The target is the magnesium transporter CorA from Actinomycetes.

Target sequence, possibly a single domain: MTAFRLTFSPCDLPLDGRLVEVVPGRYDWVHLDLSAPVGEATVWLHYRDAVDPEFLRSLPGTSIARIGVPRREELVAVELPALPGVRLLGTALT

Starting minibinder: LEKVSKLPKSALRKLLSVVYEAIDEEFLKLYESGEEISSEEMRRRLRNAVAKALRENGFSEEIVEDMVEFMREDPGPYSSEVRKMIQ

A model of the two together, with the target as the first chain:
Amino acid sequence: MTAFRLTFSPCDLPLDGRLVEVVPGRYDWVHLDLSAPVGEATVWLHYRDAVDPEFLRSLPGTSIARIGVPRREELVAVELPALPGVRLLGTALT
Amino acid sequence: LEKVSKLPKSALRKLLSVVYEAIDEEFLKLYESGEEISSEEMRRRLRNAVAKALRENGFSEEIVEDMVEFMREDPGPYSSEVRKMIQ
Repeated sequence: MTAFRLTFSPCDLPLDGRLVEVVPGRYDWVHLDLSAPVGEATVWLHYRDAVDPEFLRSLPGTSIARIGVPRREELVAVELPALPGVRLLGTALT
Repeated sequence: LEKVSKLPKSALRKLLSVVYEAIDEEFLKLYESGEEISSEEMRRRLRNAVAKALRENGFSEEIVEDMVEFMREDPGPYSSEVRKMIQ
């Protein structure tokens, strides 16, 4: 296992239900840096042969949201919810 | 999660809240520090934080051990699995 530094890869995308591709890999967590805090929403995790819903919500006092990745299969994309006025500012996978 | 799954729904909701808060607190430290750590060290910190938080909130050692052992075996999805028990 290699060490990691939790650093967001910057972007600027609307939360309009779009699919965001990731480097395929086995991850424990997806971290999203958002333009505003969000309440509970559904995100869809796309693996090679499955698509599962997961809960997304902001960590208290932040605009960062964290999603658990339950499958040990390679994750290939994250399907963002449609949340008007919210933008994705960065991603991290750990 | 054999023993956790036998808790009444109200206790499961409290357990889930405590677990989420403990995990959130640990990740807030990581986001702010920019500390370089291994995946194994991150998992250890999460397990310790959850165990401490559950004890502080009155959960029995039996429940704490059940949760910690599950987290050791499957570190990514544990809050999702508890959420499924409520729904």

Every structure and outcome here is a computational prediction, and none comes from an assay.

What does Tyr31→Arg/Arg83→Glu do to the starting binder? Tyr31, on helix 2, nestles among the target's Leu6, Phe8, Leu59 and Ile64 and hydrogen-bonds to its His31, while Arg83 pairs with target Glu40 and rests on Phe55. Predicted affinity falls, and the start remains the working design. The variant cannot be placed reliably on the target, so its contacts are unknown. A charge in a greasy pocket and an acid facing Glu40 are both plausible costs.

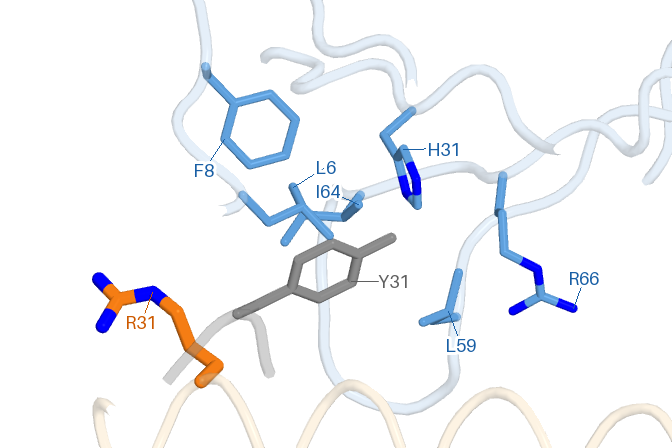
Tyr31→Arg overlaid on the earlier pose near target Leu6, His31 and Ile64, with the old side chain gray, the new one orange and target residues blue. Here and below, any dashes link polar atoms that lie close in one sampled model; some don't hold up in repeat predictions, and the text doesn't count them.

How does Leu30→Lys/Pro77→Gly fare? Leu30 has no lasting contact with the target, and Pro77 lies against target Pro70. The pair is computed to be favorable and becomes the working design. Lys30 reaches target Phe4, while Gly77 only grazes Val69 and Pro70, and the binder's Asp74 settles against that proline. Glycine may let this stretch of backbone fit more comfortably, though either edit could be responsible.

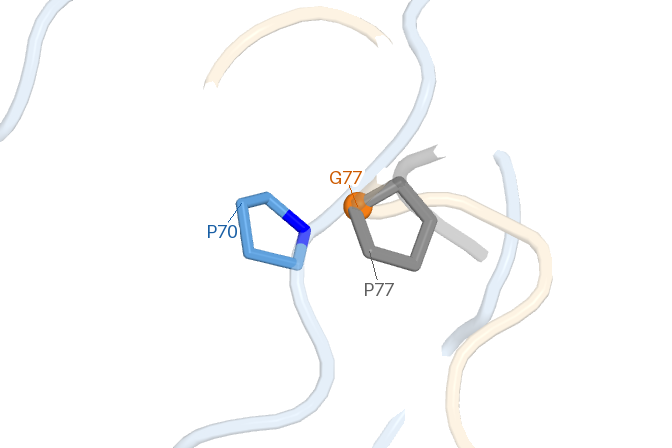
Pro77→Gly beside target Pro70.

What happens with Tyr20→Asp, which replaces a helix 2 ring lying against target Arg57? Predicted affinity rises, and the edit is carried forward. Asp20 still touches Arg57, now forms a salt bridge with it, and adds a backbone hydrogen bond with target Arg66. A small acid seems to suit this arginine-rich patch well enough to offset the like charge of target Glu40 nearby.

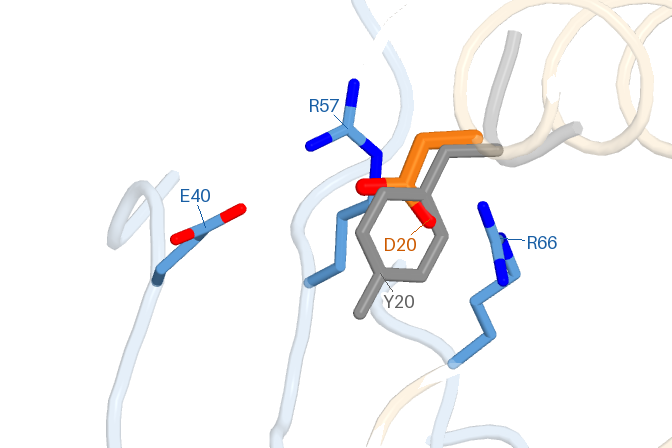
Tyr20→Asp with target Glu40, Arg57 and Arg66.

What comes of larger side chains on helix 5, with Tyr78→Trp/Ser79→Tyr? Tyr78 hydrogen-bonds to target Arg66, and Ser79 just brushes Phe55. By the model, this variant is far less likely to bind, and it is dropped. Trp78 finds no steady partner, while Tyr79 hydrogen-bonds to target Glu40 and presses on Phe55 and Arg57. The binder's Asp20 gains a salt bridge to Arg66 but loses its backbone bond there and its packing against Arg57, so the new tyrosine may be crowding it.

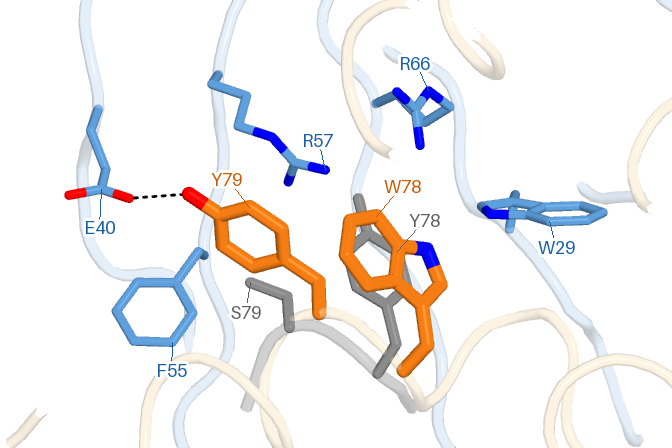
Tyr78→Trp/Ser79→Tyr among target Trp29, Glu40, Phe55, Arg57 and Arg66.

Where does Lys30→Leu/Ser39→Lys lead? Lys30 touches target Phe4, and Ser39, on helix 3, shares a backbone-to-backbone hydrogen bond with target Thr2. The result is superior by the score, so both edits enter the working design. The restored Leu30 makes no stable contact, and Lys39 hydrogen-bonds to the backbone of target Arg26. Nearby, the binder's Tyr31 regains its packing on target His31, and Gly34 its bond to target Arg5. The whole segment may sit better, but the two edits cannot be credited separately.

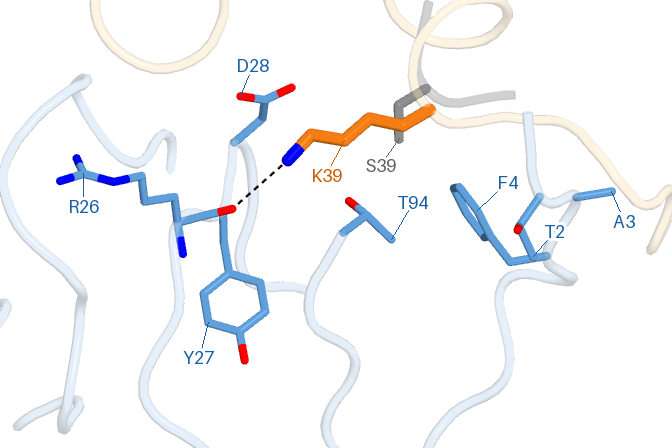
Ser39→Lys near target Thr2, Phe4, Arg26 and Asp28.

Does Asp20→Gln make a difference? The aspartate holds target Arg57 through a salt bridge and has a backbone hydrogen bond with Arg66. The swap is computed to be unfavorable, and Asp20 stays. Glutamine still lies against Arg57 but makes neither polar link, which suggests that the negative charge matters more here than polarity alone.

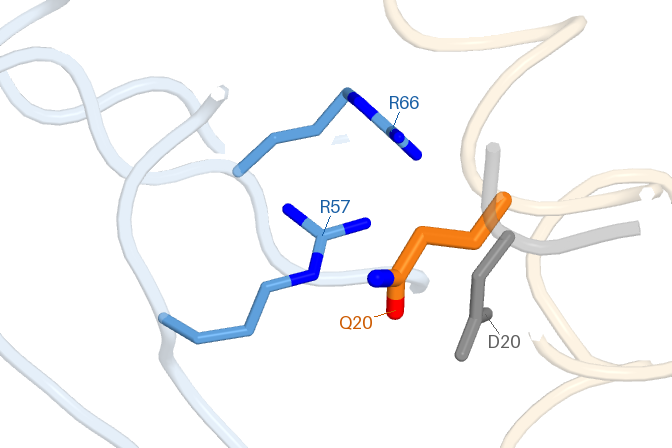
Asp20→Gln facing target Arg57 and Arg66.

And Asp20→Trp/Ile23→Gln? Asp20 pairs with target Arg57, while Ile23, a helical turn away, sits against target Trp29 and Arg66. Predicted affinity falls sharply, and neither edit is kept. Trp20 leaves Arg57 for Trp29 and Arg66, and Gln23 touches Trp29 and hydrogen-bonds to Arg66. The binder's Asp24 also loses its bridge to Arg57, and Leu46 comes off Trp29. Abandoning that arginine and putting an amide into a hydrophobic contact could both contribute.

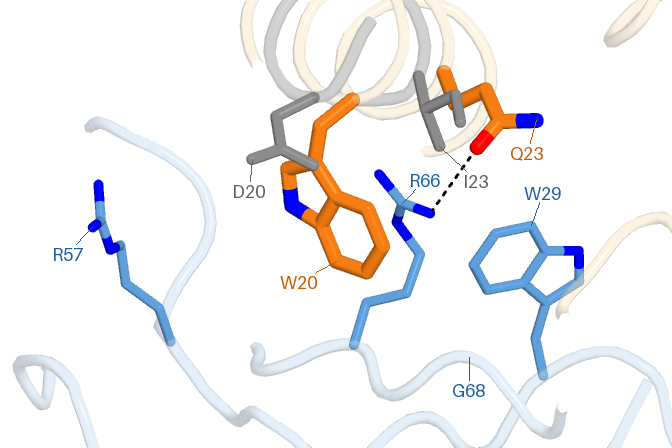
Asp20→Trp/Ile23→Gln with target Trp29, Arg57, Arg66 and Gly68.

What about the binder's loops, with Glu36→Lys/Asp74→Met? Glu36 touches target Phe4 and forms a salt bridge with Arg5. Asp74 lies along target Pro70 and Arg71, hydrogen-bonding to the latter's backbone. This pair is inferior by the score and is set aside. Lys36 contacts Ala3 and Phe4 but not Arg5, and Met74 only skims Pro70, while the binder's Glu73 loses its bridge to Arg71. Removing acids beside target arginines is a likely cost, although each edit's share is unclear.

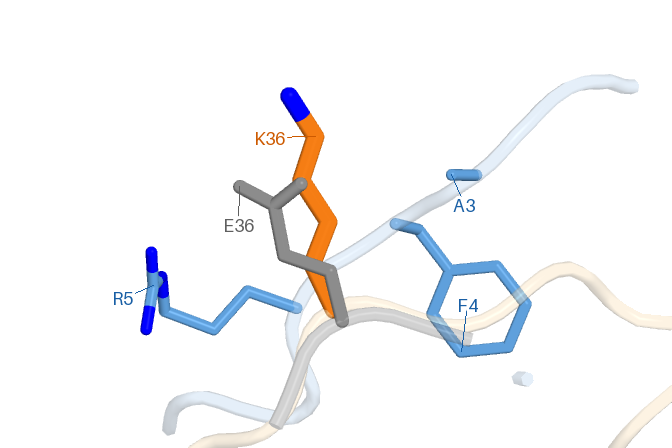
Glu36→Lys next to target Ala3, Phe4 and Arg5.

How does the interface respond to Ile23→Tyr/Gly77→Met? Ile23 fits against target Trp29 and Arg66, and Gly77 hardly reaches Val69 and Pro70. The model makes binding much less likely, so the working design is unchanged. Tyr23 keeps the same partners and Met77 rests on Pro70, but the binder's Asp20 loses its backbone bond with Arg66 and Asp24 its packing on Arg57. Extra bulk at either position may push helix 2 out of place.

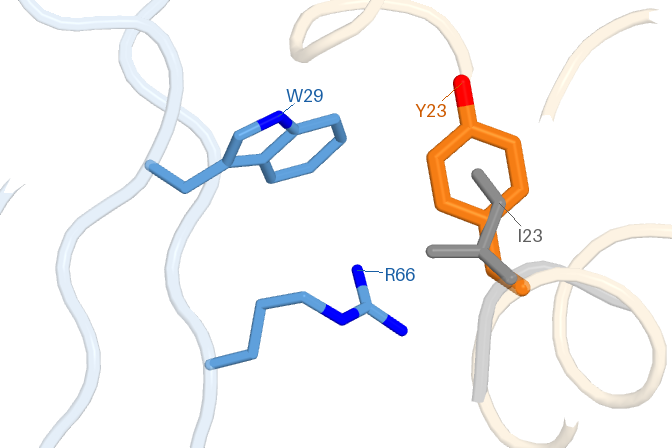
Ile23→Tyr against target Trp29 and Arg66.

What if Asp74→Gly removes the side chain lying along target Pro70 and Arg71? Predicted affinity is about level, and the edit is not adopted. Gly74 has no regular contact, but the binder's Glu73 switches its salt bridge from target Arg71 to Arg72, and Pro75 meets target Trp29. This region seems able to rearrange and make up the loss.

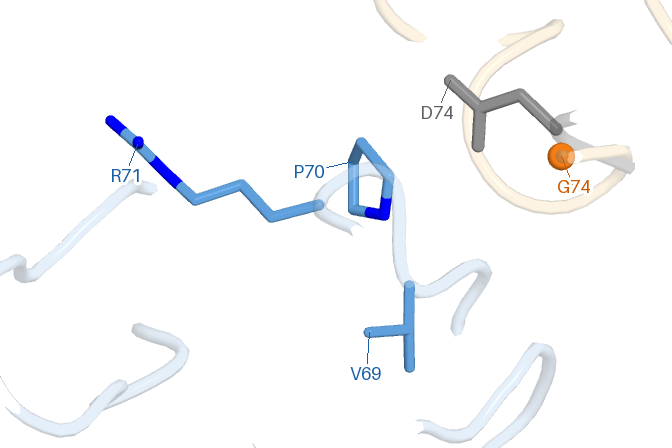
Asp74→Gly by target Val69, Pro70 and Arg71.

How does Ser80→Trp play out, given that this helix 5 serine hydrogen-bonds to target Glu54? It is computed to be unfavorable, so serine remains. The indole spreads over target Pro53, Glu54 and Phe55 without that hydrogen bond. Farther off, the binder's Met42 lets go of target Phe4 and Thr94, and Asp24 of target Leu59. The large ring may gain its local packing by shifting the rest of the binder.

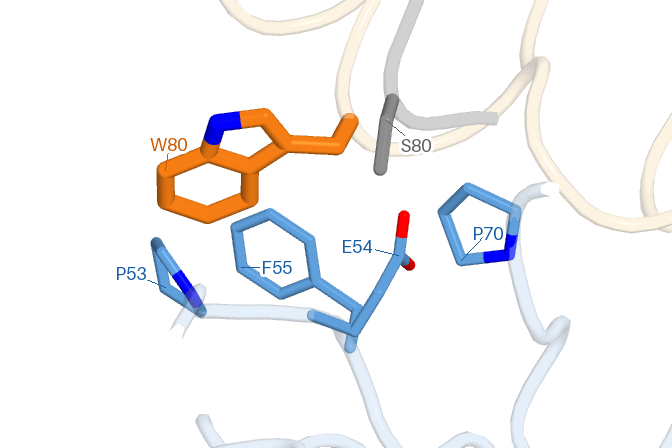
Ser80→Trp with target Pro53, Glu54, Phe55 and Pro70.

Does Gly34→Leu/Leu46→Ile shift the balance? Gly34, in a loop, uses its backbone to hydrogen-bond to target Arg5, and Leu46, on helix 3, touches target Trp29. By the score it is roughly a tie, and the working design stands. Leu34 keeps the bond and adds packing against Arg5, while Ile46 still meets Trp29. Both old roles survive, which probably explains the small effect.

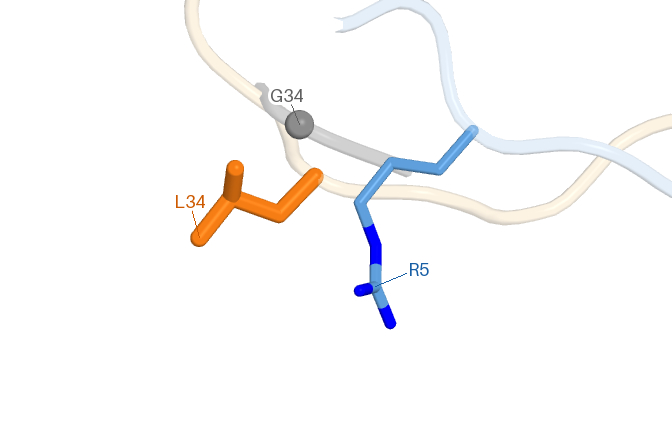
Gly34→Leu alongside target Arg5.

What is the effect of Tyr31→Thr? The tyrosine fills the space among target Leu6, His31, Leu59 and Ile64 and hydrogen-bonds to the histidine. Predicted affinity falls a long way, and the edit is discarded. Threonine manages only a glancing touch on Leu6. It also has a hydroxyl, but appears far too short to fill the pocket or reach His31.

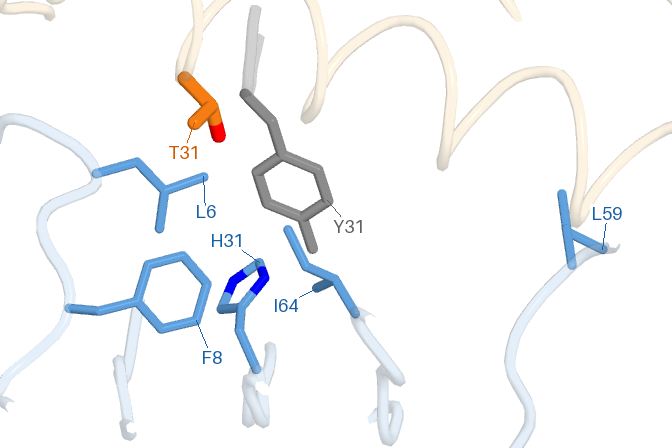
Tyr31→Thr among target Leu6, Phe8, His31, Leu59 and Ile64.

What of another tyrosine, with Tyr78→Met? This one leans on target Trp29 and hydrogen-bonds to Arg66. The variant is about as likely to bind, by the model, and Tyr78 is retained. Met78 makes no persistent contact, so the tyrosine's interactions seem dispensable, perhaps because helix 2 already engages both target residues.

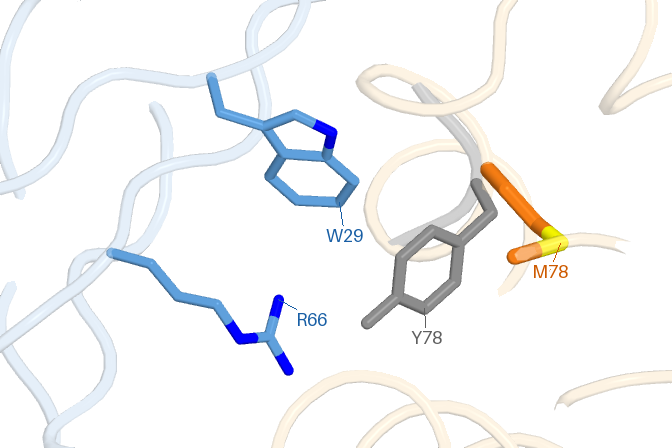
Tyr78→Met near target Trp29 and Arg66.

Does Glu21→Tyr matter, at a helix 2 position that only grazes target Arg57? The edit is computed to be roughly neutral and is left out. Tyr21 finds no steady partner on the target, suggesting that this position lies too far to the side for a ring to contribute.

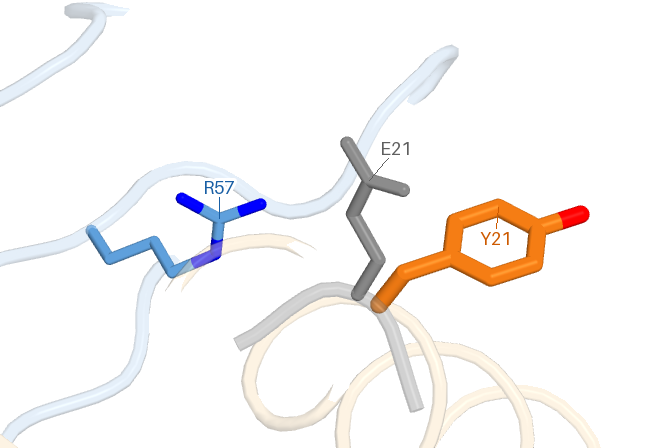
Glu21→Tyr and target Arg57.

What follows from Glu73→Tyr, where a helix 4 acid forms a salt bridge with target Arg71? Predicted affinity hardly moves, and Glu73 stays. The tyrosine lies against Arg71 instead. Aromatic rings often pair well with arginine, so one contact may replace the other, or the bridge may simply be worth little.

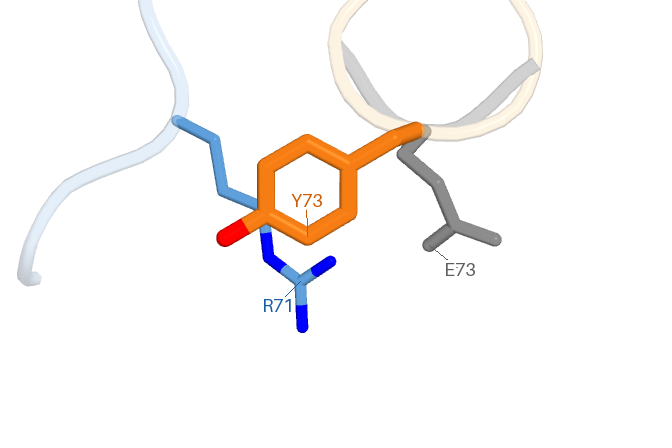
Glu73→Tyr beside target Arg71.

How does Tyr31→Leu/Glu73→Arg compare? Tyr31 spans target Leu6, His31, Leu59 and Ile64, and Glu73 pairs with target Arg71. The variant is inferior by the score and is not kept. Leu31 touches Leu6 and Ile64 but misses His31 and Leu59, and Arg73 has no lasting contact. A partly filled pocket would fit the other results at position 31, though the charge reversal near Arg71 may also count.

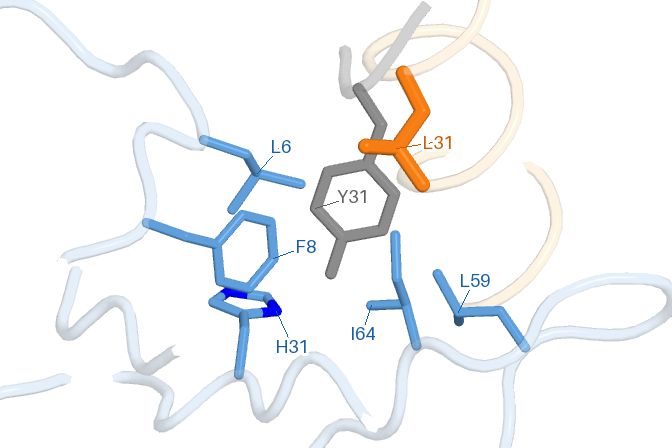
Tyr31→Leu with target Leu6, Phe8, His31, Leu59 and Ile64.

The best design of the series carries Tyr20→Asp/Ser39→Lys/Pro77→Gly. Its predicted affinity is far above that of the start, and its interface is modelled with confidence.

Final sequence: LEKVSKLPKSALRKLLSVVDEAIDEEFLKLYESGEEISKEEMRRRLRNAVAKALRENGFSEEIVEDMVEFMREDPGGYSSEVRKMIQ

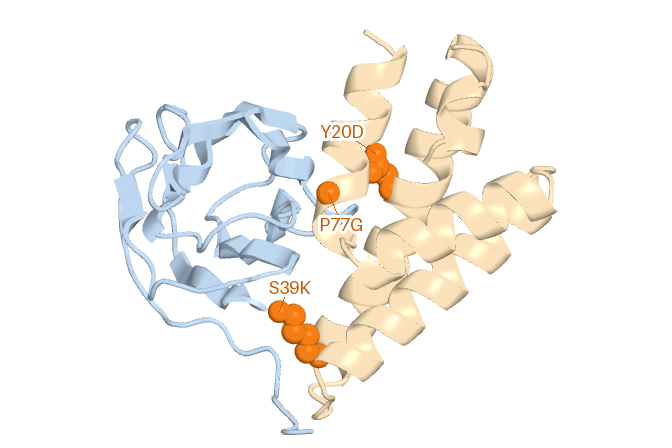
The whole final complex, with the target pale blue, the binder pale orange and the side chains that differ from the start as orange spheres.

The predictions favor a binder that meets this target chiefly through helix 2. Position 31 prefers tyrosine, which can fill the pocket of target Leu6, Leu59 and Ile64 while hydrogen-bonding to His31. Position 20 does best with aspartate, which joins the binder's Asp24 against target Arg57 and Arg66. A compact hydrophobic residue at 23 appears to suit target Trp29, alongside the binder's Phe27 and Leu46, although the evidence there comes only from paired edits.

Around that core, the favored design has a small polar serine at 80 and, with the same caveat about pairs, Glu36 by target Arg5, Lys39 at the backbone of target Arg26, glycine at 77 and Arg83 opposite target Glu40. Binder positions 21, 34, 46, 73, 74 and 78 each tolerate at least one substitution. The predictions argue against shrinking Tyr31, removing the charge at 20, or adding a bulky ring at 80, and probably at 23 or 79, where local contacts come with losses elsewhere in the interface.